Redesigning an antibody against a Rieske domain-containing protein

The target is a Rieske domain-containing protein from Sphingomonadaceae, and the sequence shown may be one domain of it.

Target sequence: MKRYFPALPVSAFEGDCLRGVEVAGRQILIARVCGEFFGASNICPHAGSPLSMGRLAGTIVQCSLHGIRFRLSDGKVVGAAACGALPVYRTRVKDGIVEVEIPDSVLKKP

Starting antibody, heavy-chain (HC) and light-chain (LC) variable domains, each numbered sequentially: VH: QVQLKESGPGLVAPSQSLSITCTVSGFSLSKARGNWVRQPPEKGLEWLGMINIFGLAIYNSALKSRLSITKDNSKSQVFLKMNSLQTDDTARYYCAMSLEPDKFDYWGQGTLVTVSA VL: NIMMTQSPSSLAVSAGEKVTMSCKSSQSLYDEDYEENFLAWYQQKPGQSPKLLIYWASNRYSGVPDRFTGSGSGTDFTLTINSVQTEDLAVYYCHQSLNGRTFGGGTKLEIK

Every structure and every ranking described here comes from computation; nothing has been measured at the bench.

The first candidate carries three light-chain replacements: E36Y in CDR-L1, W56I in CDR-L2 and L98I in CDR-L3. It ranks about level with the starting antibody, which stays the best design so far. LC Glu36 only grazes the target's Met1, and Tyr36 makes no lasting contact; position 56 has none before or after. LC Leu98 uses its backbone to hydrogen-bond to the target's Lys94, and Ile98 does the same, as might be expected when the swap is between two greasy side chains of similar size. A salt bridge from LC Asp33 to the target's Arg90 disappears, at no visible cost to the ranking.

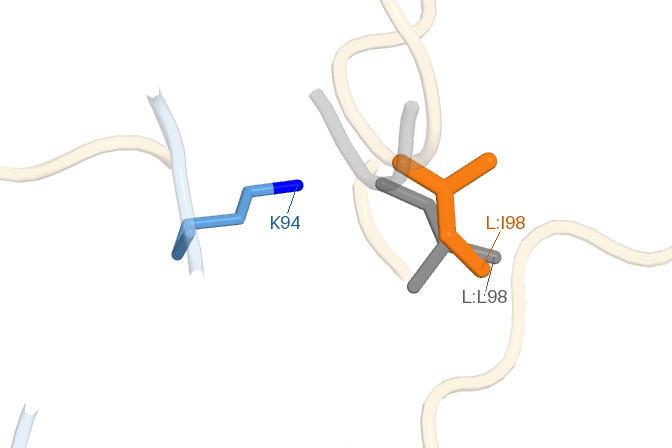
Close-up of LC L98I near the target's Lys94, with the old side chain in gray, the new one in orange and the target in blue. The close-ups each come from a single predicted structure, whose polar contacts are dashed; only those that persist from model to model count as bonds in the text.

The next candidate combines LC Y34N and F38Y, both in CDR-L1, with LC R101G in CDR-L3. It ranks far lower, and the starting antibody is kept. LC Tyr34 packs against the target's Lys2, Tyr4 and Arg92 and hydrogen-bonds to Glu99; LC Phe38 lies against Lys94; LC Arg101 forms a salt bridge with Asp95 while sitting close to the like-charged Lys94. With all three changed, the model can no longer place the antibody with confidence. Asn34 lacks an aromatic ring and Gly101 lacks a charge, so both losses may contribute, but the candidate cannot separate them.

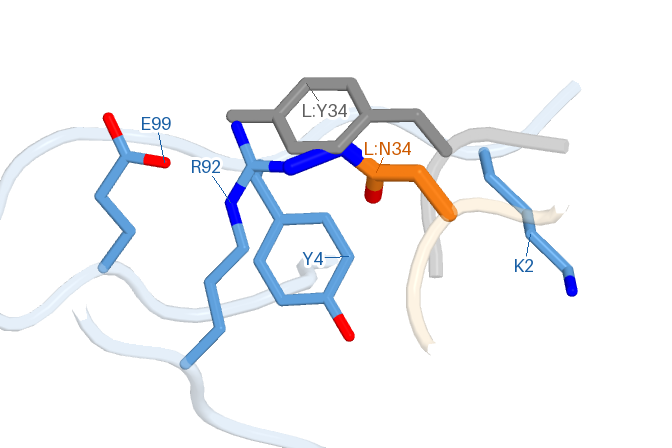
Close-up of LC Y34N with the target's Lys2, Tyr4, Arg92 and Glu99.

Another candidate pairs HC R33W in CDR-H1 and HC M50Y in CDR-H2 with LC Y34D. Its modelled interface deteriorates, though not drastically, and the replacements are dropped. HC Trp33 keeps only the slight touches on Pro6 and Ile97 that Arg33 had, without the one on Glu99. HC Met50 packs against the target's Asp95, and Tyr50 hydrogen-bonds to it instead. LC Asp34 gains a salt bridge with Arg92 but gives up the broad packing of Tyr34 and its bond to Glu99. A small acid probably cannot cover what the larger aromatic ring covers. Nearby, HC Pro101 loses its packing on Lys94, and LC Asp33 loses its contacts with Tyr4 and Arg90.

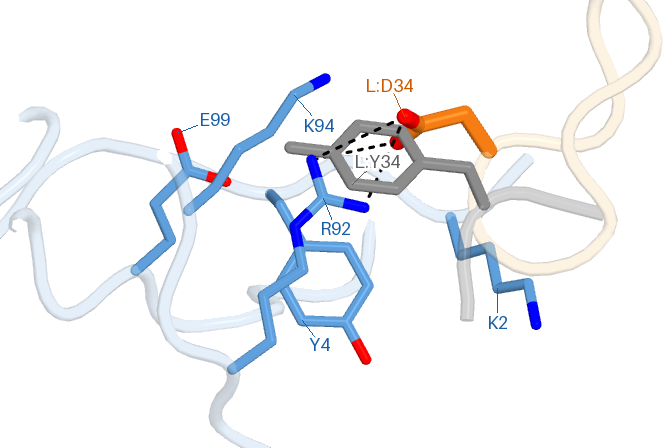
Close-up of LC Y34D with the target's Lys2, Tyr4, Arg92, Lys94 and Glu99.

Next come HC N52S in CDR-H2, LC Y34E and LC R101Y together. Predicted binding is far weaker, and the best design so far does not change. HC Asn52 uses its side chain to hydrogen-bond to the backbone of the target's Asp95 and also packs against Ile97. That contact, the Tyr34 packing and the Arg101 salt bridge are all altered at once, and the predicted complex loses its definition. Tyr101 has no positive charge to offer Asp95, which is one likely part of the problem.

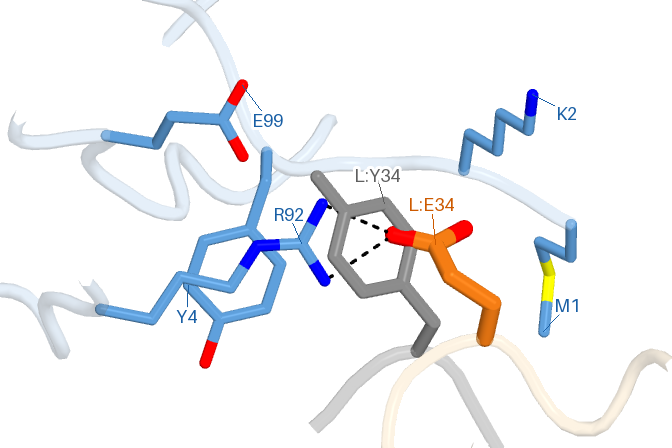
Close-up of LC Y34E with the target's Met1, Lys2, Tyr4, Arg92 and Glu99.

A related candidate keeps HC N52S and LC Y34E but leaves LC Arg101 in place. It still ranks lower than the best design so far, though by a smaller margin than its predecessor, and it is not carried forward. Here the pose holds. HC Ser52 still packs against Ile97 but loses the hydrogen bond to Asp95, while LC Glu34 packs against Arg92 and forms a salt bridge with it, without reaching Lys2, Tyr4 or Glu99. Because the two candidates differ only at LC 101, the comparison suggests that R101Y adds damage of its own, at least in this background.

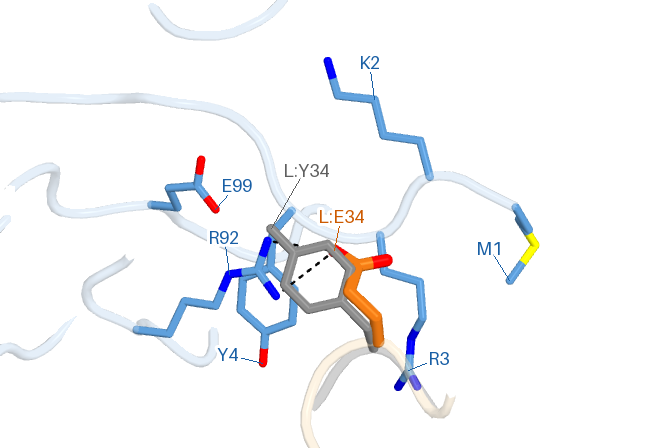
Close-up of LC Y34E, without R101Y, with the target's Met1, Lys2, Arg3, Tyr4, Arg92 and Glu99.

HC F54L in CDR-H2 is now tried with LC L98W. This pair is predicted to be severely damaging, and the starting antibody remains in front. HC Phe54 packs against a greasy patch made by the target's Ala7, Leu8, Pro9 and Ile97. Leu is also hydrophobic, but it is smaller and has no ring, so it may fill that patch less well. Trp98 is much bulkier than Leu98 and could equally be at fault. The model finds no reliable placement for the pair.

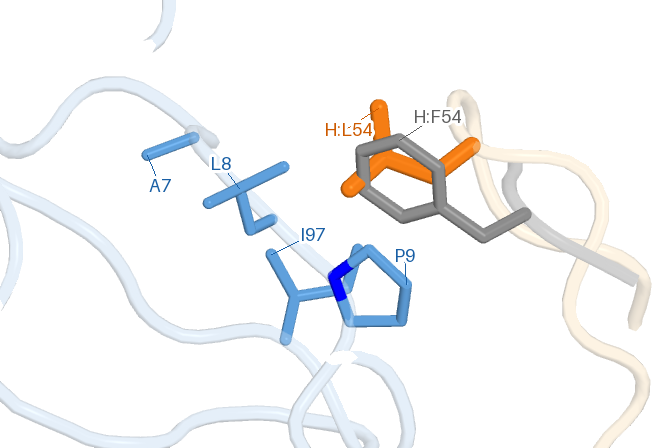
Close-up of HC F54L with the target's Ala7, Leu8, Pro9 and Ile97.

Two CDR-H1 replacements follow, HC K31T and HC R33K. The candidate ranks higher and becomes the best design so far, with both carried forward. Position 31 makes no lasting contact with either residue. At 33, Arg only skims Pro6, Ile97 and Glu99, whereas Lys packs against Asp95 and forms a salt bridge with it, although it also sits near the like-charged Lys94. The new pairing of opposite charges is a plausible source of the gain. HC Asp102 also picks up a salt bridge with Lys94, while lying close to the like-charged Asp95. Some contacts are lost: HC Pro101 with Lys94, LC Tyr34 with Lys2, and the LC Leu98 backbone bond to Lys94.

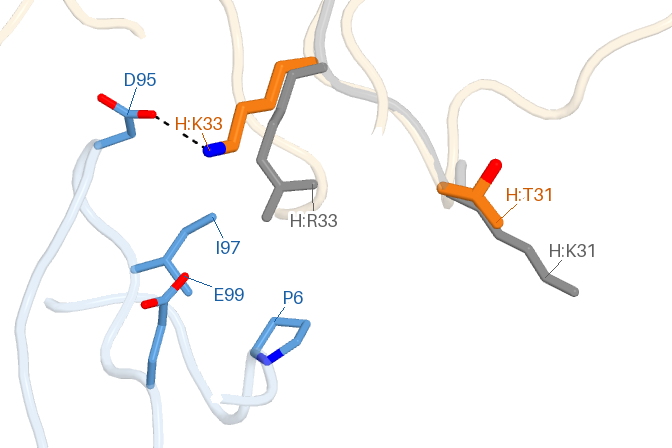
Close-up of HC R33K and K31T with the target's Pro6, Asp95, Ile97 and Glu99.

On that background, HC L56T in CDR-H2 is combined with LC Y30F and LC F38D in CDR-L1. The modelled interface improves again, and all three replacements are kept. HC Leu56 packs against Gly96, while Thr56 only lightly meets Pro9 and Ser11. LC position 30 has no lasting contact in either form. LC Phe38 packs against Lys94, and Asp38 replaces that with a salt bridge, a natural match for a positively charged lysine. LC Glu35 also gains a salt bridge with Lys2. The charge pairs may explain the improvement, but the three replacements are not tested apart.

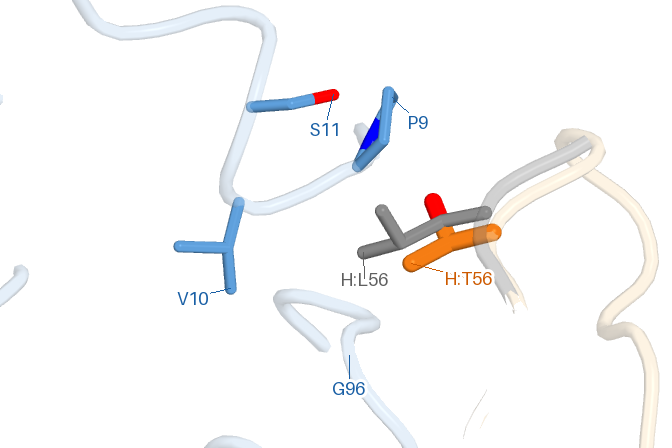
Close-up of HC L56T with the target's Pro9, Val10, Ser11 and Gly96.

The next candidate brings HC F54Y, LC E32D and LC R101F. It falls far behind the best design so far and is set aside. HC Phe54 now packs against Pro6 as well as Ala7, Leu8, Pro9 and Ile97. Tyr keeps the ring but adds a polar hydroxyl, which may sit poorly against such a greasy surface. LC Glu32 has only a slight contact with Lys2, whereas Phe101 removes the charge that pairs with Asp95. No dependable pose remains, so the blame cannot be divided.

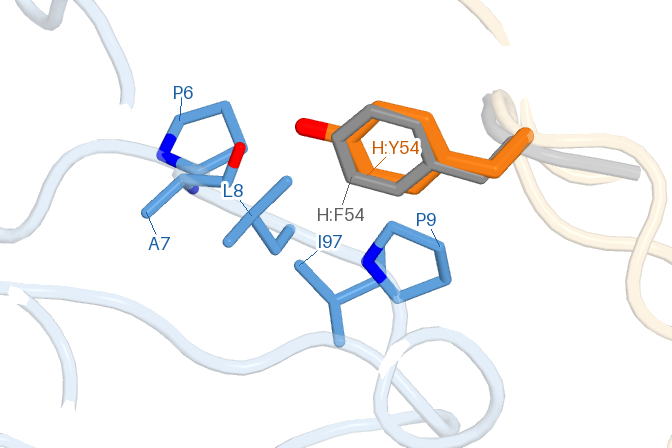
Close-up of HC F54Y with the target's Pro6, Ala7, Leu8, Pro9 and Ile97.

Three CDR-L1 positions change together in LC D31N, Y34K and D38L. Predicted binding drops steeply, and none is retained. LC Asp31 forms a salt bridge with Arg92, Asp38 forms one with Lys94, and Tyr34 packs against Tyr4 and Arg92 while its side chain hydrogen-bonds to the backbone of Tyr4. The replacements remove two negative charges and add a positive one beside a target surface that is already positive. Repulsion is a likely reason that the model loses its grip on the complex.

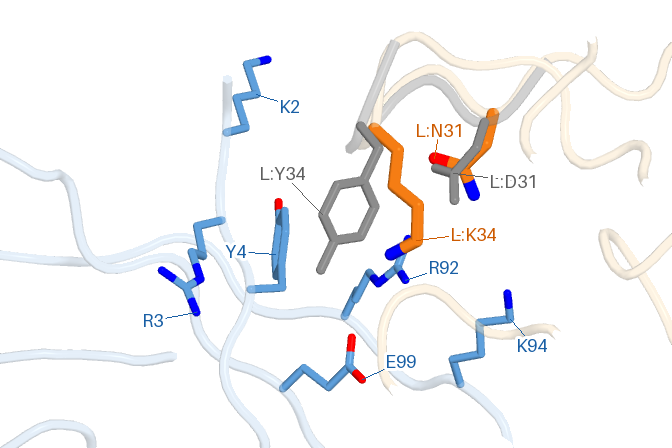
LC Y34K and D31N laid onto the earlier design's pose, with the target's Lys2, Arg3, Tyr4, Arg92, Lys94 and Glu99.

LC E35G and LC L98Y make up the following candidate. The pair is predicted to be tolerated: the ranking hardly moves, and the best design so far stands. Gly35 has no side chain to maintain Glu35's salt bridge with Lys2, and Tyr98 touches Lys94 as lightly as Leu98 does. The contacts do not show why losing the salt bridge costs so little.

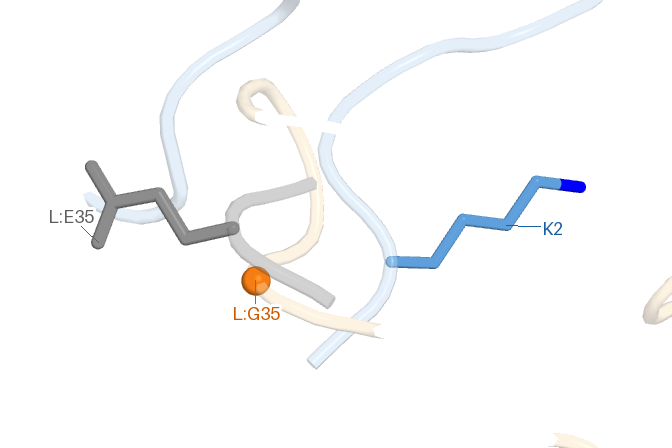
Close-up of LC E35G with the target's Lys2.

HC K33V is next, together with LC W56F and LC L98Q. This candidate ranks lower, by a clear but not extreme margin, and is not adopted. HC Val33 loses both the packing and the salt bridge that Lys33 makes with Asp95, as expected for an uncharged side chain. LC position 56 has no lasting contact either way, and Gln98 even gains a backbone hydrogen bond to Lys94. Elsewhere, the LC Glu35 salt bridge with Lys2 is lost, and HC Asp102 no longer crowds Asp95.

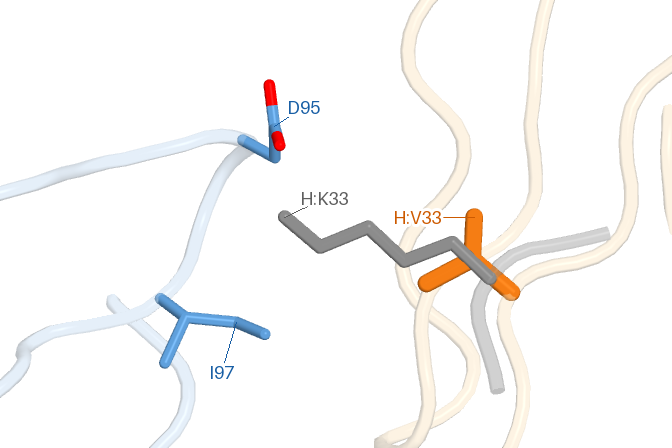
Close-up of HC K33V with the target's Asp95 and Ile97.

A subtler set follows: HC D102E in CDR-H3, with LC D33E and LC D38Q. Despite the modest chemistry, the candidate ranks far lower and is rejected. The pose survives, so the contacts can be compared. HC Glu102 packs against Lys94 but loses Asp102's salt bridge with it. LC Glu33 keeps its packing on Tyr4 and Arg92 and its salt bridge with Arg92, but loses a hydrogen bond to Tyr4 and a salt bridge with Arg90. Gln38 has no charge and no lasting contact with Lys94. LC Glu35 also lets go of Lys2, while the LC Leu98 backbone bond to Lys94 returns. The shared thread is probably fewer charge pairs.

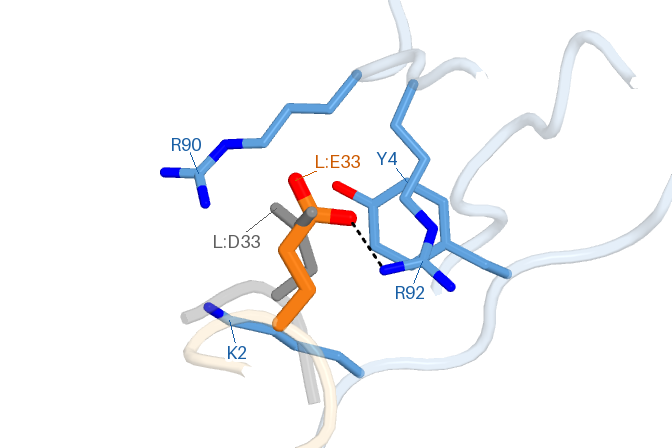
Close-up of LC D33E with the target's Lys2, Tyr4, Arg90 and Arg92.

HC M50R and LC D31Q come as a pair. Their effect is predicted to be strongly damaging, and the best design so far is unchanged. HC Met50 packs against Asp95, and LC Asp31 forms a salt bridge with Arg92. Arg50 might have been expected to suit an acidic neighbor, yet the complex is no longer modelled with any certainty. Gln31 cannot supply the negative charge that Arg92 pairs with, which may be part of the reason.

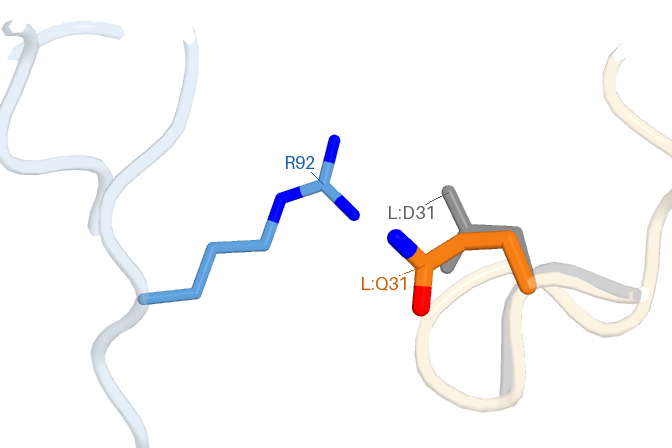
LC D31Q laid onto the earlier design's pose, with the target's Arg92.

Next, HC A57T in CDR-H2, HC E100D in CDR-H3 and LC G100K in CDR-L3 are introduced together. The candidate ranks higher and takes over as the best design so far, with all three carried forward. The contacts offer no explanation. Positions HC 57 and LC 100 make no lasting contact before or after, HC Glu100 only brushes Tyr4 and Asp100 does not, and LC Asp33 even loses its hydrogen bond to Tyr4.

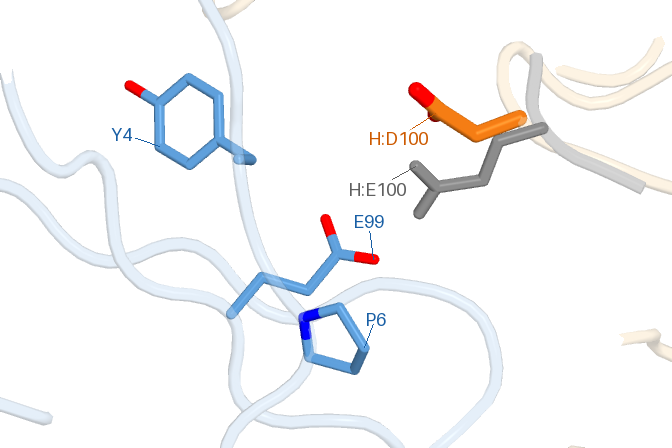
Close-up of HC E100D with the target's Tyr4, Pro6 and Glu99.

LC D31R, Y34W and D38S return to CDR-L1. Predicted binding is far weaker, and all three are discarded. Arg31 puts a positive charge where Asp31 pairs with Arg92, so repulsion is a reasonable suspicion. Trp34 keeps an aromatic ring but is larger than Tyr34, which packs against Lys2, Tyr4 and Arg92 and bonds to the backbone of Tyr4. Asp38 by now makes only a faint contact with Lys94. The new side chains have no trustworthy placement.

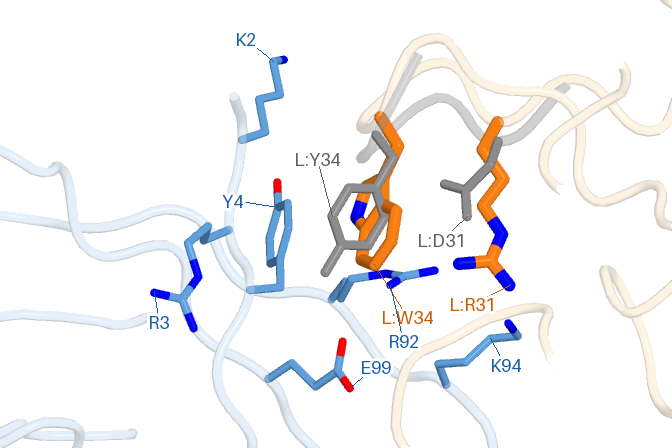
LC Y34W and D31R laid onto the earlier design's pose, with the target's Lys2, Arg3, Tyr4, Arg92, Lys94 and Glu99.

HC F54L reappears, this time with LC Y34H. Again the modelled interface collapses, and the best design so far holds its place. Phe54 and Tyr34 are two of the most extensively packed residues in the antibody, one against Pro6, Ala7, Leu8, Pro9 and Ile97, the other against Lys2, Tyr4 and Arg92. Both replacements are smaller, so lost packing is the likeliest common cause, though their shares cannot be told apart.

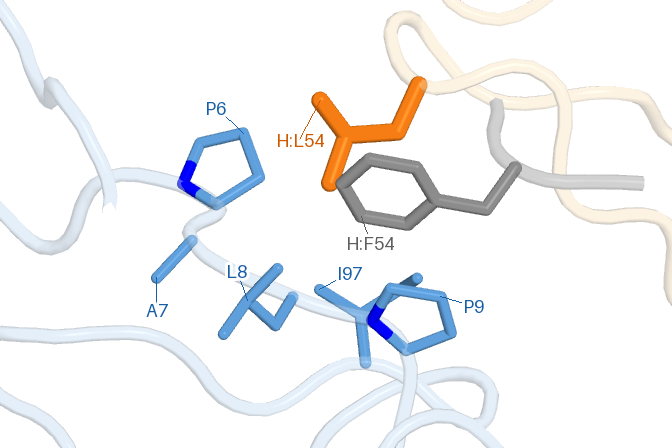
Close-up of HC F54L with the target's Pro6, Ala7, Leu8, Pro9 and Ile97.

HC M50F and N52R are joined by LC E35Q. The result ranks far lower, and nothing is carried forward. HC Met50 packs against Asp95, Asn52 hydrogen-bonds to that residue's backbone and packs against Ile97, and LC Glu35 forms a salt bridge with Lys2. Phe50 and Arg52 are both bulkier than the residues they replace and may not fit, while Gln35 gives up a charge. The model settles on no clear arrangement.

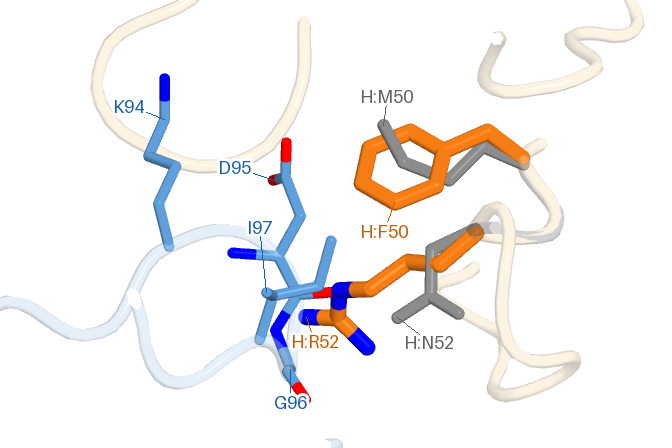
HC N52R and M50F laid onto the earlier design's pose, with the target's Lys94, Asp95, Gly96 and Ile97.

The overall best is therefore the candidate that added HC A57T, HC E100D and LC G100K. It also carries HC K31T, R33K and L56T and LC Y30F and F38D, and it ranks far above the starting antibody.

Final design: VH: QVQLKESGPGLVAPSQSLSITCTVSGFSLSTAKGNWVRQPPEKGLEWLGMINIFGTTIYNSALKSRLSITKDNSKSQVFLKMNSLQTDDTARYYCAMSLDPDKFDYWGQGTLVTVSA VL: NIMMTQSPSSLAVSAGEKVTMSCKSSQSLFDEDYEENDLAWYQQKPGQSPKLLIYWASNRYSGVPDRFTGSGSGTDFTLTINSVQTEDLAVYYCHQSLNKRTFGGGTKLEIK

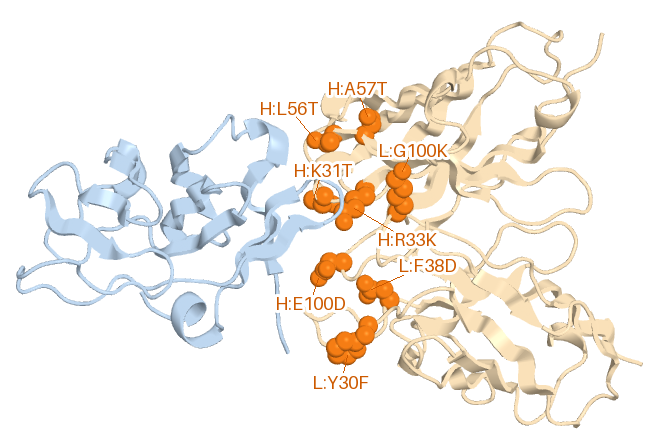
The whole final complex, with the target in pale blue, the antibody in pale orange and the side chains that differ from the start as orange spheres.

The predictions favor a binder that matches two kinds of surface on this target. The greasy patch of Pro6, Ala7, Leu8, Pro9 and Ile97 calls for Phe at HC 54; Leu and Tyr there appear only in candidates that rank far lower. Around Asp95, the favored set is Lys at HC 33, Met at HC 50, Asn at HC 52 and Arg at LC 101. Trp or Val at HC 33 goes with a lower ranking, as does every replacement tried at the other three positions, and LC R101Y has the clearest case against it.

The positive stretch of Lys2, Arg92 and Lys94 favors acidic partners: Asp at LC 31 and 33 and at HC 102. Asp at LC 38 arrives with an improvement, although its contact later fades. Neutral or positive residues at LC 31 are best avoided. LC 34 wants Tyr, since Asn, Asp, Glu, Lys, Trp and His all come with losses. LC 98 is more forgiving, accepting Ile or Tyr, and Glu at LC 35 seems dispensable in one pairing. Most of these replacements were tested in company, so each lesson is a lean in the predictions, not an isolated effect.